Biochemist: The target is a phage head-tail joining protein from Burkholderiales, possibly just one domain.

Its sequence: MRGSQLDDRVTIERQTQVNTPSYGMQPGPWVVVASRIPAQVLDDLPSKDESVRDGLAVAKRPARLRIRYMRGLTSDMRVTLHGEDDRVFQIVGGPAELGRRAGIEMKLEAYTS

The starting minibinder: NKILELIEEVLEVQLEINSDDPELQKVLKKALKKLEIQKNPKETLKEMKKIAKKYPGEFAETFRANIKSLEKLQ

This is the structural model for those sequences.
Amino acid sequence: MRGSQLDDRVTIERQTQVNTPSYGMQPGPWVVVASRIPAQVLDDLPSKDESVRDGLAVAKRPARLRIRYMRGLTSDMRVTLHGEDDRVFQIVGGPAELGRRAGIEMKLEAYTS
Amino acid sequence: NKILELIEEVLEVQLEINSDDPELQKVLKKALKKLEIQKNPKETLKEMKKIAKKYPGEFAETFRANIKSLEKLQ
Repeated sequence: MRGSQLDDRVTIERQTQVNTPSYGMQPGPWVVVASRIPAQVLDDLPSKDESVRDGLAVAKRPARLRIRYMRGLTSDMRVTLHGEDDRVFQIVGGPAELGRRAGIEMKLEAYTS
Repeated sequence: NKILELIEEVLEVQLEINSDDPELQKVLKKALKKLEIQKNPKETLKEMKKIAKKYPGEFAETFRANIKSLEKLQ
């Protein structure tokens, strides 16, 4: 994957789990897996309003995101697309290796919570 | 105790992400071992800042982002 095509910047985070004496494992703070790394958005994202709209049975296509190859990515991570405003997405497809470690592709949807 | 676990998670994630960098493996493992023995979050955060200065680039940017988040926790 050519770096010159990676014009966007994203931050990838993983949510920790905290073991509590009373309630067992609970969601904890997010840690940064990769901060402000180069990325390519391949499909048009919906507008900010469309990406966060509350609509039942709304059919929307996930955006595709590509980054350079890296280890340790999992589908439970969240992705922030940086820009004039930051937009937070969940991974709904992949992360998947492209070719022989040429890159990683994932599918993103707006993070509703 | 909670901050100790978070610092451990940050260090462990970076060990996984940078598994192909022997020098980062060495310094991150040393920091993690020291944290586990001494259990001193403030000292470990200081060491992490020094590591970020020594190893610039995407690693350092990620490390500084984590340090900033950790310093906001009590």

How does it sit?

Structural biologist: All structures and outcomes here are computed, not measured. The binder's helices 1 and 4 lie against the target's strands. In helix 1, Leu6, Val10, Val13 and Ile17 cover the target's Pro29, Val31, Val33 and Met70, while Glu9 and Glu16 pair with its Arg14. The binder's Gln14, Thr62 and Asn66 hydrogen-bond to the target backbone, and its Glu58 and Glu61 reach the target's Arg68 and Arg36.

Biochemist: We compare each candidate with the parent, the best design so far. Would p.Glu9Gln with p.Glu61Tyr improve the binder?

Structural biologist: Probably not; it looks far worse. Gln9, in helix 1, trades a salt bridge with the target's Arg14 for a hydrogen bond to its Gln17 backbone. Tyr61, in helix 4, leaves the target's Arg36 for Ser35. The binder's Gln14 and Glu58 also lose their bonds. Neither swap can be blamed alone.

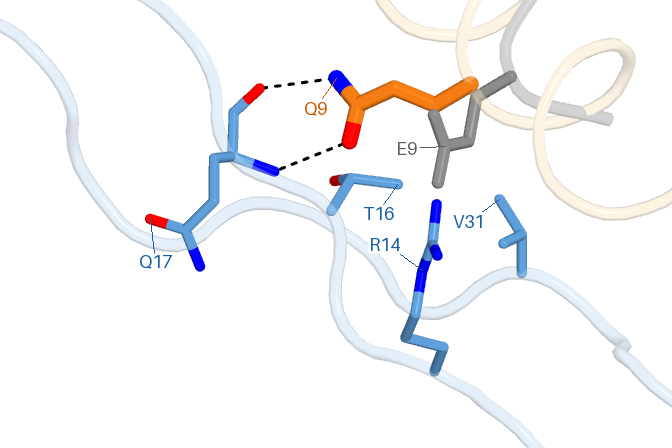
The p.Glu9Gln swap, with the old side chain gray, the new one orange, and target residues Arg14, Thr16, Gln17 and Val31 blue. Dashes in these pictures mark polar contacts in a single prediction; only those that persist from model to model count as bonds in the text.

Biochemist: Would p.Ser19Arg be expected to bind less well than the parent?

Structural biologist: Yes, weaker binding is predicted. This loop serine only grazes the target's Arg71. Arginine makes fuller contact but brings positive charges together, a plausible cost.

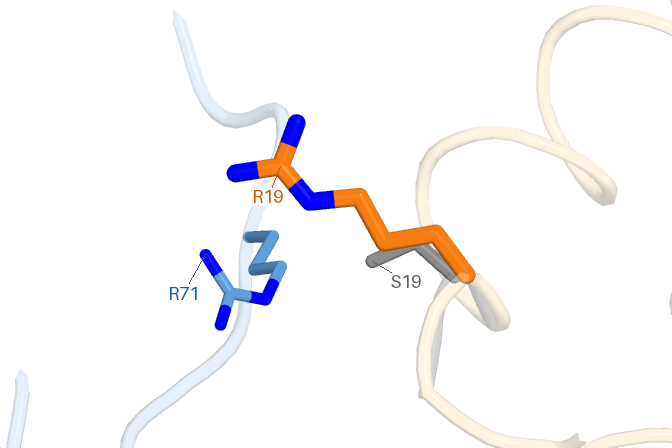
The p.Ser19Arg swap beside the target's Arg71.

Biochemist: How does p.Ile17Leu affect recognition of the target?

Structural biologist: Predicted recognition suffers badly. Ile17, late in helix 1, rests against the target's Val33, Met70 and Gly72; with leucine, no reliable bound arrangement emerges. The two are isomers, so shape presumably matters here.

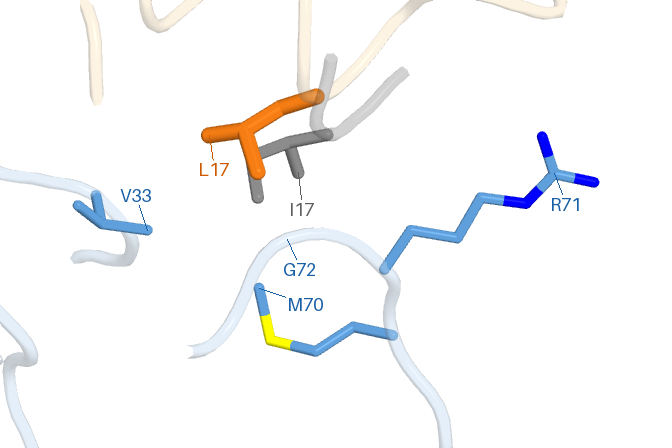
The p.Ile17Leu swap with target residues Val33, Met70, Arg71 and Gly72.

Biochemist: Would p.Leu6Val make the binder better?

Structural biologist: Probably, yes. Leucine in helix 1 touches the target's Thr16 and Pro29, and valine keeps only Pro29. The shorter side chain may seat more comfortably, though the contacts don't show why. This becomes the parent.

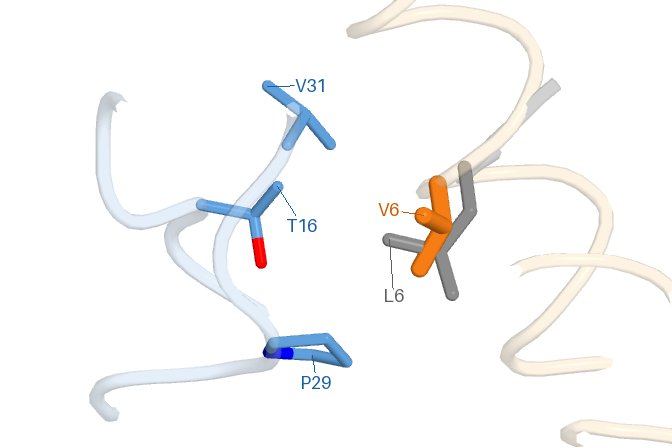
The p.Leu6Val swap with target residues Thr16, Pro29 and Val31.

Biochemist: Is p.Glu58Phe with p.Ala65Glu predicted to bind less well than that parent?

Structural biologist: Yes, much weaker binding is expected. In helix 4, Phe58 gives up the salt bridge to the target's Arg68 and lies against Ile37 and Pro38. Ala65 nestles against the target's Val32, which glutamate hardly reaches. Either swap could be responsible.

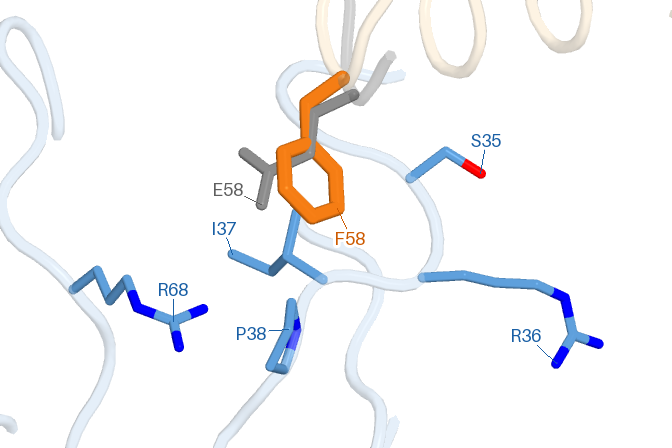
The p.Glu58Phe swap with target residues Ile37, Pro38 and Arg68.

Biochemist: Help me understand the effect of p.Gln14Met on recognition.

Structural biologist: It suffers in the prediction. Glutamine in helix 1 hydrogen-bonds to the backbone of the target's Val33; methionine lacks that amide and merely brushes Val32. Contacts gained elsewhere apparently don't compensate.

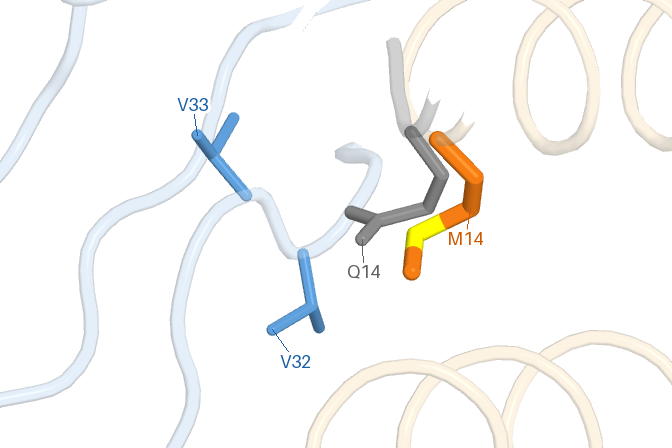
The p.Gln14Met swap beside the target's Val32 and Val33.

Biochemist: Would p.Glu58Phe with p.Ala65Leu be an improvement?

Structural biologist: Probably not; it looks far worse. Phe58 again abandons the target's Arg68, now for Arg36, Ile37 and Pro38, and Leu65 only skims its Val32 and Ser35. Both Phe58 candidates also enlarge residue 65, so the causes remain entangled.

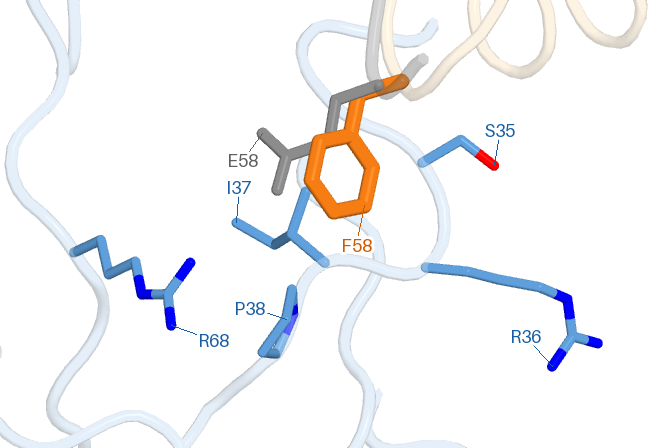
The p.Glu58Phe swap with target residues Arg36, Ile37, Pro38 and Arg68.

Biochemist: Would p.Glu9Leu with p.Asn66Trp be expected to weaken binding?

Structural biologist: Yes, the predicted loss is large, and the binder finds no dependable placement. Leucine cannot keep Glu9's salt bridge to the target's Arg14. Tryptophan replaces the helix 4 amide bonded to the target's Val32 backbone with a bulky ring, possibly crowding that strand.

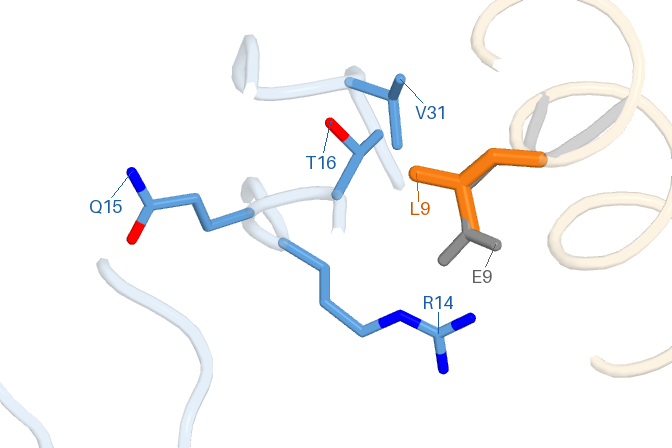
The p.Glu9Leu swap, overlaid on the parent's pose, with target residues Arg14, Thr16 and Val31.

Biochemist: What does p.Ile17Asn do to recognition?

Structural biologist: Modelled recognition drops sharply. Asparagine gives up the packing against the target's Val33, Met70 and Gly72. It hydrogen-bonds to the Val33 backbone, but the binder's Gln14 loses its own bond there. This patch seems to prefer a nonpolar partner.

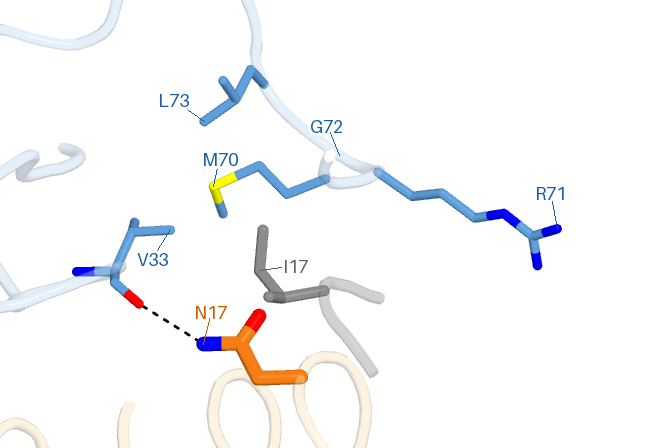
The p.Ile17Asn swap with target residues Val33, Met70 and Gly72.

Biochemist: Would p.Lys2Met with p.Ile17Val make a better binder?

Structural biologist: Probably, yes. At the start of helix 1, methionine keeps lysine's contact with the target's Pro29 and adds Val18, a suitably hydrophobic neighbour. Val17 touches only the target's Met70, but retains isoleucine's branching next to the backbone. The credit can't be divided. Both join Val6 in the new parent.

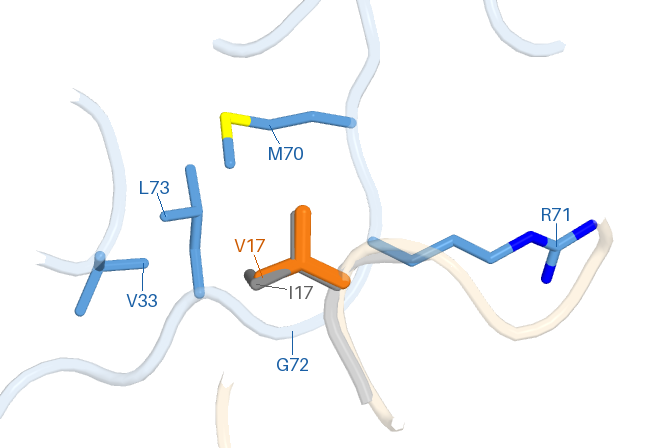
The p.Ile17Val swap with target residues Val33, Met70 and Gly72.

Biochemist: Is weaker binding predicted for p.Glu58Gln?

Structural biologist: No, comparable binding is expected. The salt bridge with the target's Arg68 goes, but glutamine hydrogen-bonds to its Ser35 backbone and leans on Ile37, perhaps an even trade. The parent stays.

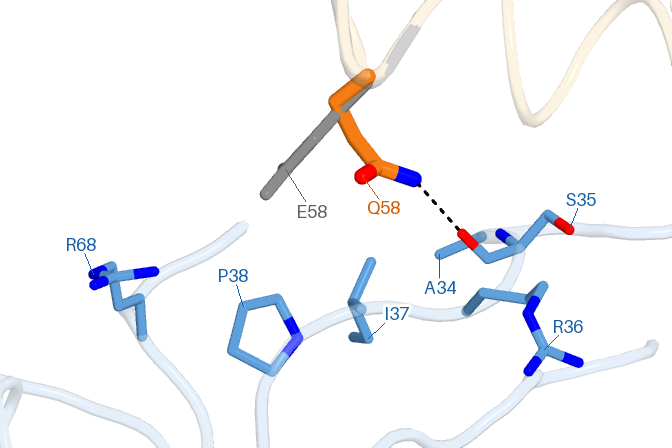
The p.Glu58Gln swap with target residues Ser35, Ile37 and Arg68.

Biochemist: And how do p.Asn18Tyr and p.Ser19Arg together affect recognition?

Structural biologist: It looks essentially the same in the prediction, so neither is kept. Residue 18, ending helix 1, makes no lasting target contact in either form. Arg19 again meets the like-charged Arg71 of the target, which the binder's Asp20 now rests against. Both parent and accompanying swap differ from before, so why arginine is tolerated is unclear.

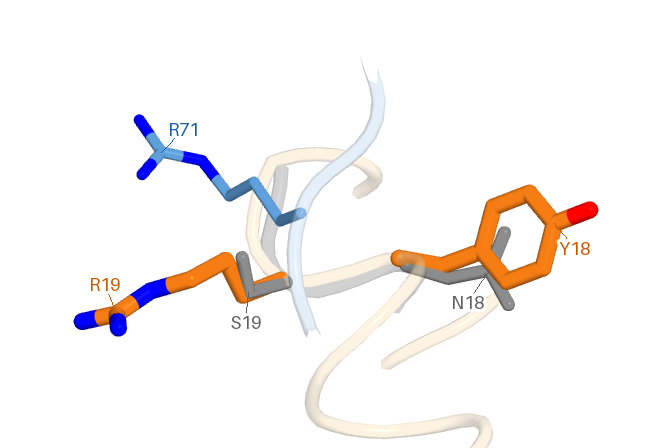
The p.Asn18Tyr and p.Ser19Arg swaps near the target's Arg71.

Biochemist: Would p.Val17Met with p.Glu58Tyr help?

Structural biologist: Probably not; it looks worse. Methionine spreads beyond the target's Met70 to Val33, Arg71 and Gly72, while the binder's Asp20 loses its salt bridge with that arginine. Tyr58 exchanges the target's Arg68 for Ile37 and Pro38. Broader contact needn't mean a better fit, though neither swap is isolated.

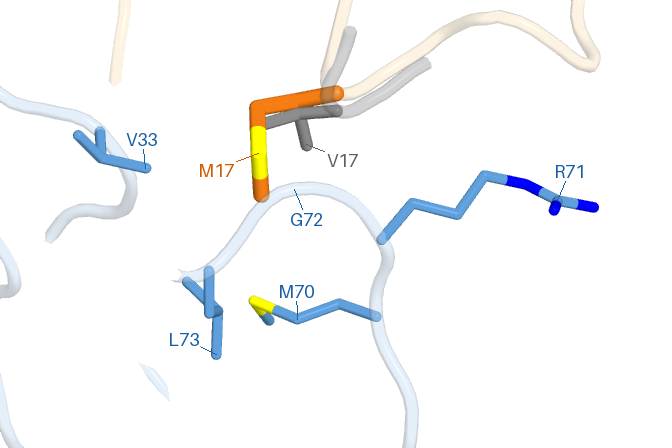
The p.Val17Met swap with target residues Val33, Met70, Arg71 and Gly72.

Biochemist: Would p.Val13Ile be expected to bind less well?

Structural biologist: No, about equally well in the model. This helix 1 residue keeps the target's Val33 and now reaches Arg14, but the binder's Glu9 loses its salt bridge there. Gains and losses may cancel, and valine stays.

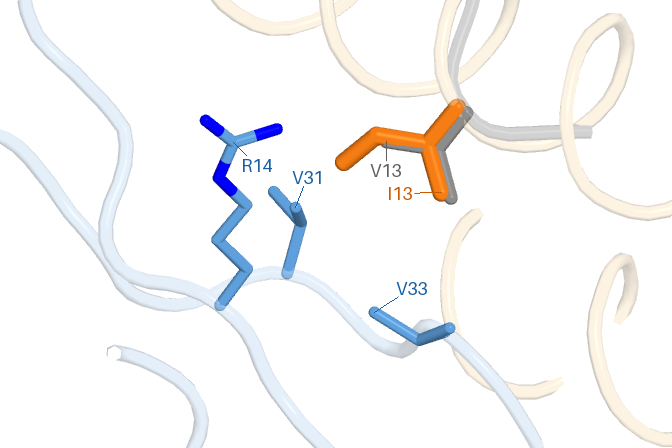
The p.Val13Ile swap with target residues Arg14, Val31 and Val33.

Biochemist: What happens to recognition with p.Glu58Gln and p.Ala65Pro?

Structural biologist: Predicted recognition is essentially unchanged. Gln58 again leaves the target's Arg68 for Ser35 and Ile37. Proline loosens alanine's contact with the target's Val32. It often disrupts helices, but its compactness may help here. Neither swap is carried forward.

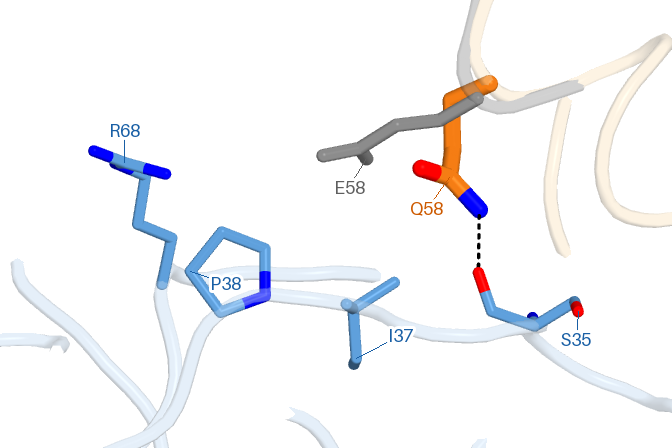
The p.Glu58Gln swap with target residues Ser35, Ile37, Pro38 and Arg68.

Biochemist: Would p.Ser69Leu make the binder better?

Structural biologist: Probably not; it looks unchanged. Serine in helix 4 has no regular target partner. Leucine reaches the target's Val31, but the binder's Glu9 loses touch with that valine, so little may be gained. Serine remains.

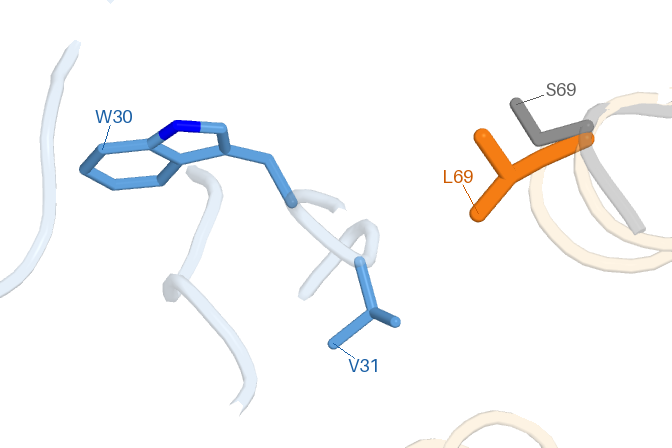
The p.Ser69Leu swap near the target's Trp30 and Val31.

Biochemist: Would weaker binding be expected from p.Glu9Ala?

Structural biologist: No, comparable binding is predicted. Alanine keeps the target's Thr16 but loses Val31 and the Arg14 salt bridge. That bridge seems dispensable in this parent, so its loss alone may not explain the earlier candidates with swaps here. The parent stands.

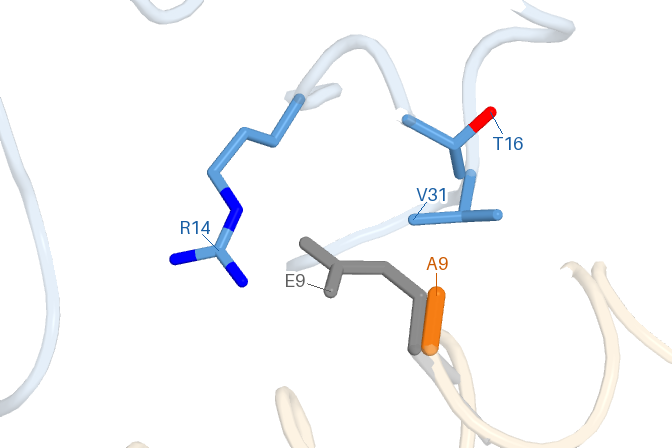
The p.Glu9Ala swap with target residues Arg14, Thr16 and Val31.

Biochemist: How does recognition respond to p.Asn66Tyr?

Structural biologist: It suffers severely in the model, which cannot settle on a complex. Asparagine both touches the target's Val32 and hydrogen-bonds to its backbone. An aromatic ring probably cannot reproduce that close fit, consistent with the tryptophan candidate.

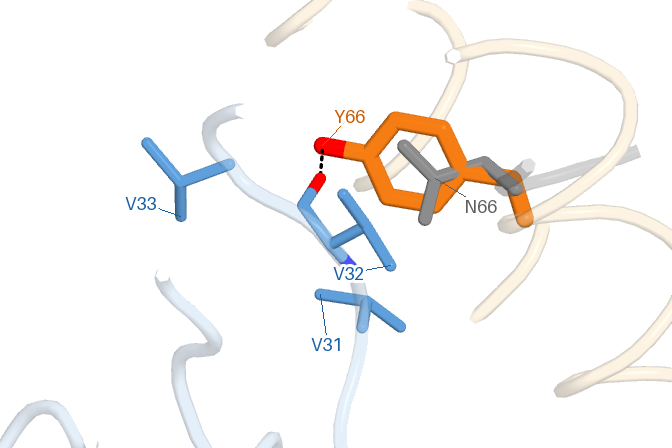
The p.Asn66Tyr swap with target residues Val31, Val32 and Val33.

Biochemist: Would p.Val17Glu improve the binder?

Structural biologist: Probably not; it looks far worse, with no trustworthy docking. Valine sits against the target's Met70, and putting a charge on that nonpolar surface is presumably costly, even with the target's Arg71 nearby.

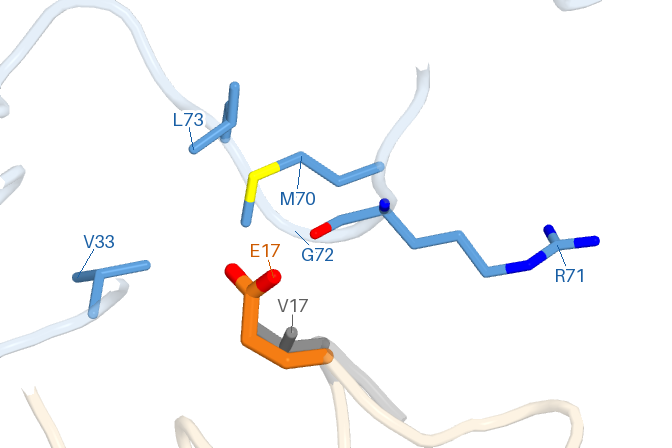
The p.Val17Glu swap, overlaid on the parent's pose, with target residues Val33, Met70 and Arg71.

Biochemist: Which design comes out best overall?

Structural biologist: The one carrying p.Lys2Met, p.Leu6Val and p.Ile17Val. It is predicted to be far better than the start, with a confidently modelled interface.

Its sequence: NMILEVIEEVLEVQLEVNSDDPELQKVLKKALKKLEIQKNPKETLKEMKKIAKKYPGEFAETFRANIKSLEKLQ

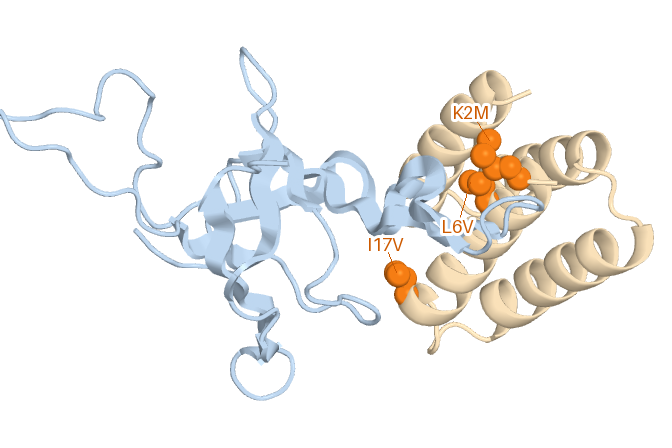
The whole final complex, with the target pale blue, the binder pale orange and side chains differing from the start as orange spheres.

Biochemist: So what does this target want from a binder?

Structural biologist: The predictions favor compact hydrophobic side chains along helix 1: valines at binder positions 6, 10, 13 and 17, facing the target's Pro29, Val31, Val33 and Met70. Methionine at binder position 2 extends that surface to the target's Val18, though its benefit appears only alongside the binder's Val17.

They also favor keeping the binder's Gln14 and Asn66, whose amides bond to the target backbone at Val33 and Val32. The binder's Thr62 bonds similarly to the target's Ser35, but is never varied. Salt bridges look more negotiable: binder position 9 accepts alanine, and 58 accepts glutamine.

The predictions argue against leucine, asparagine or glutamate at binder position 17, methionine at 14 and large rings at 66. Less certainly, they discourage arginine at 19, aromatics at 58 and long side chains at 65, the last two seen only in paired swaps.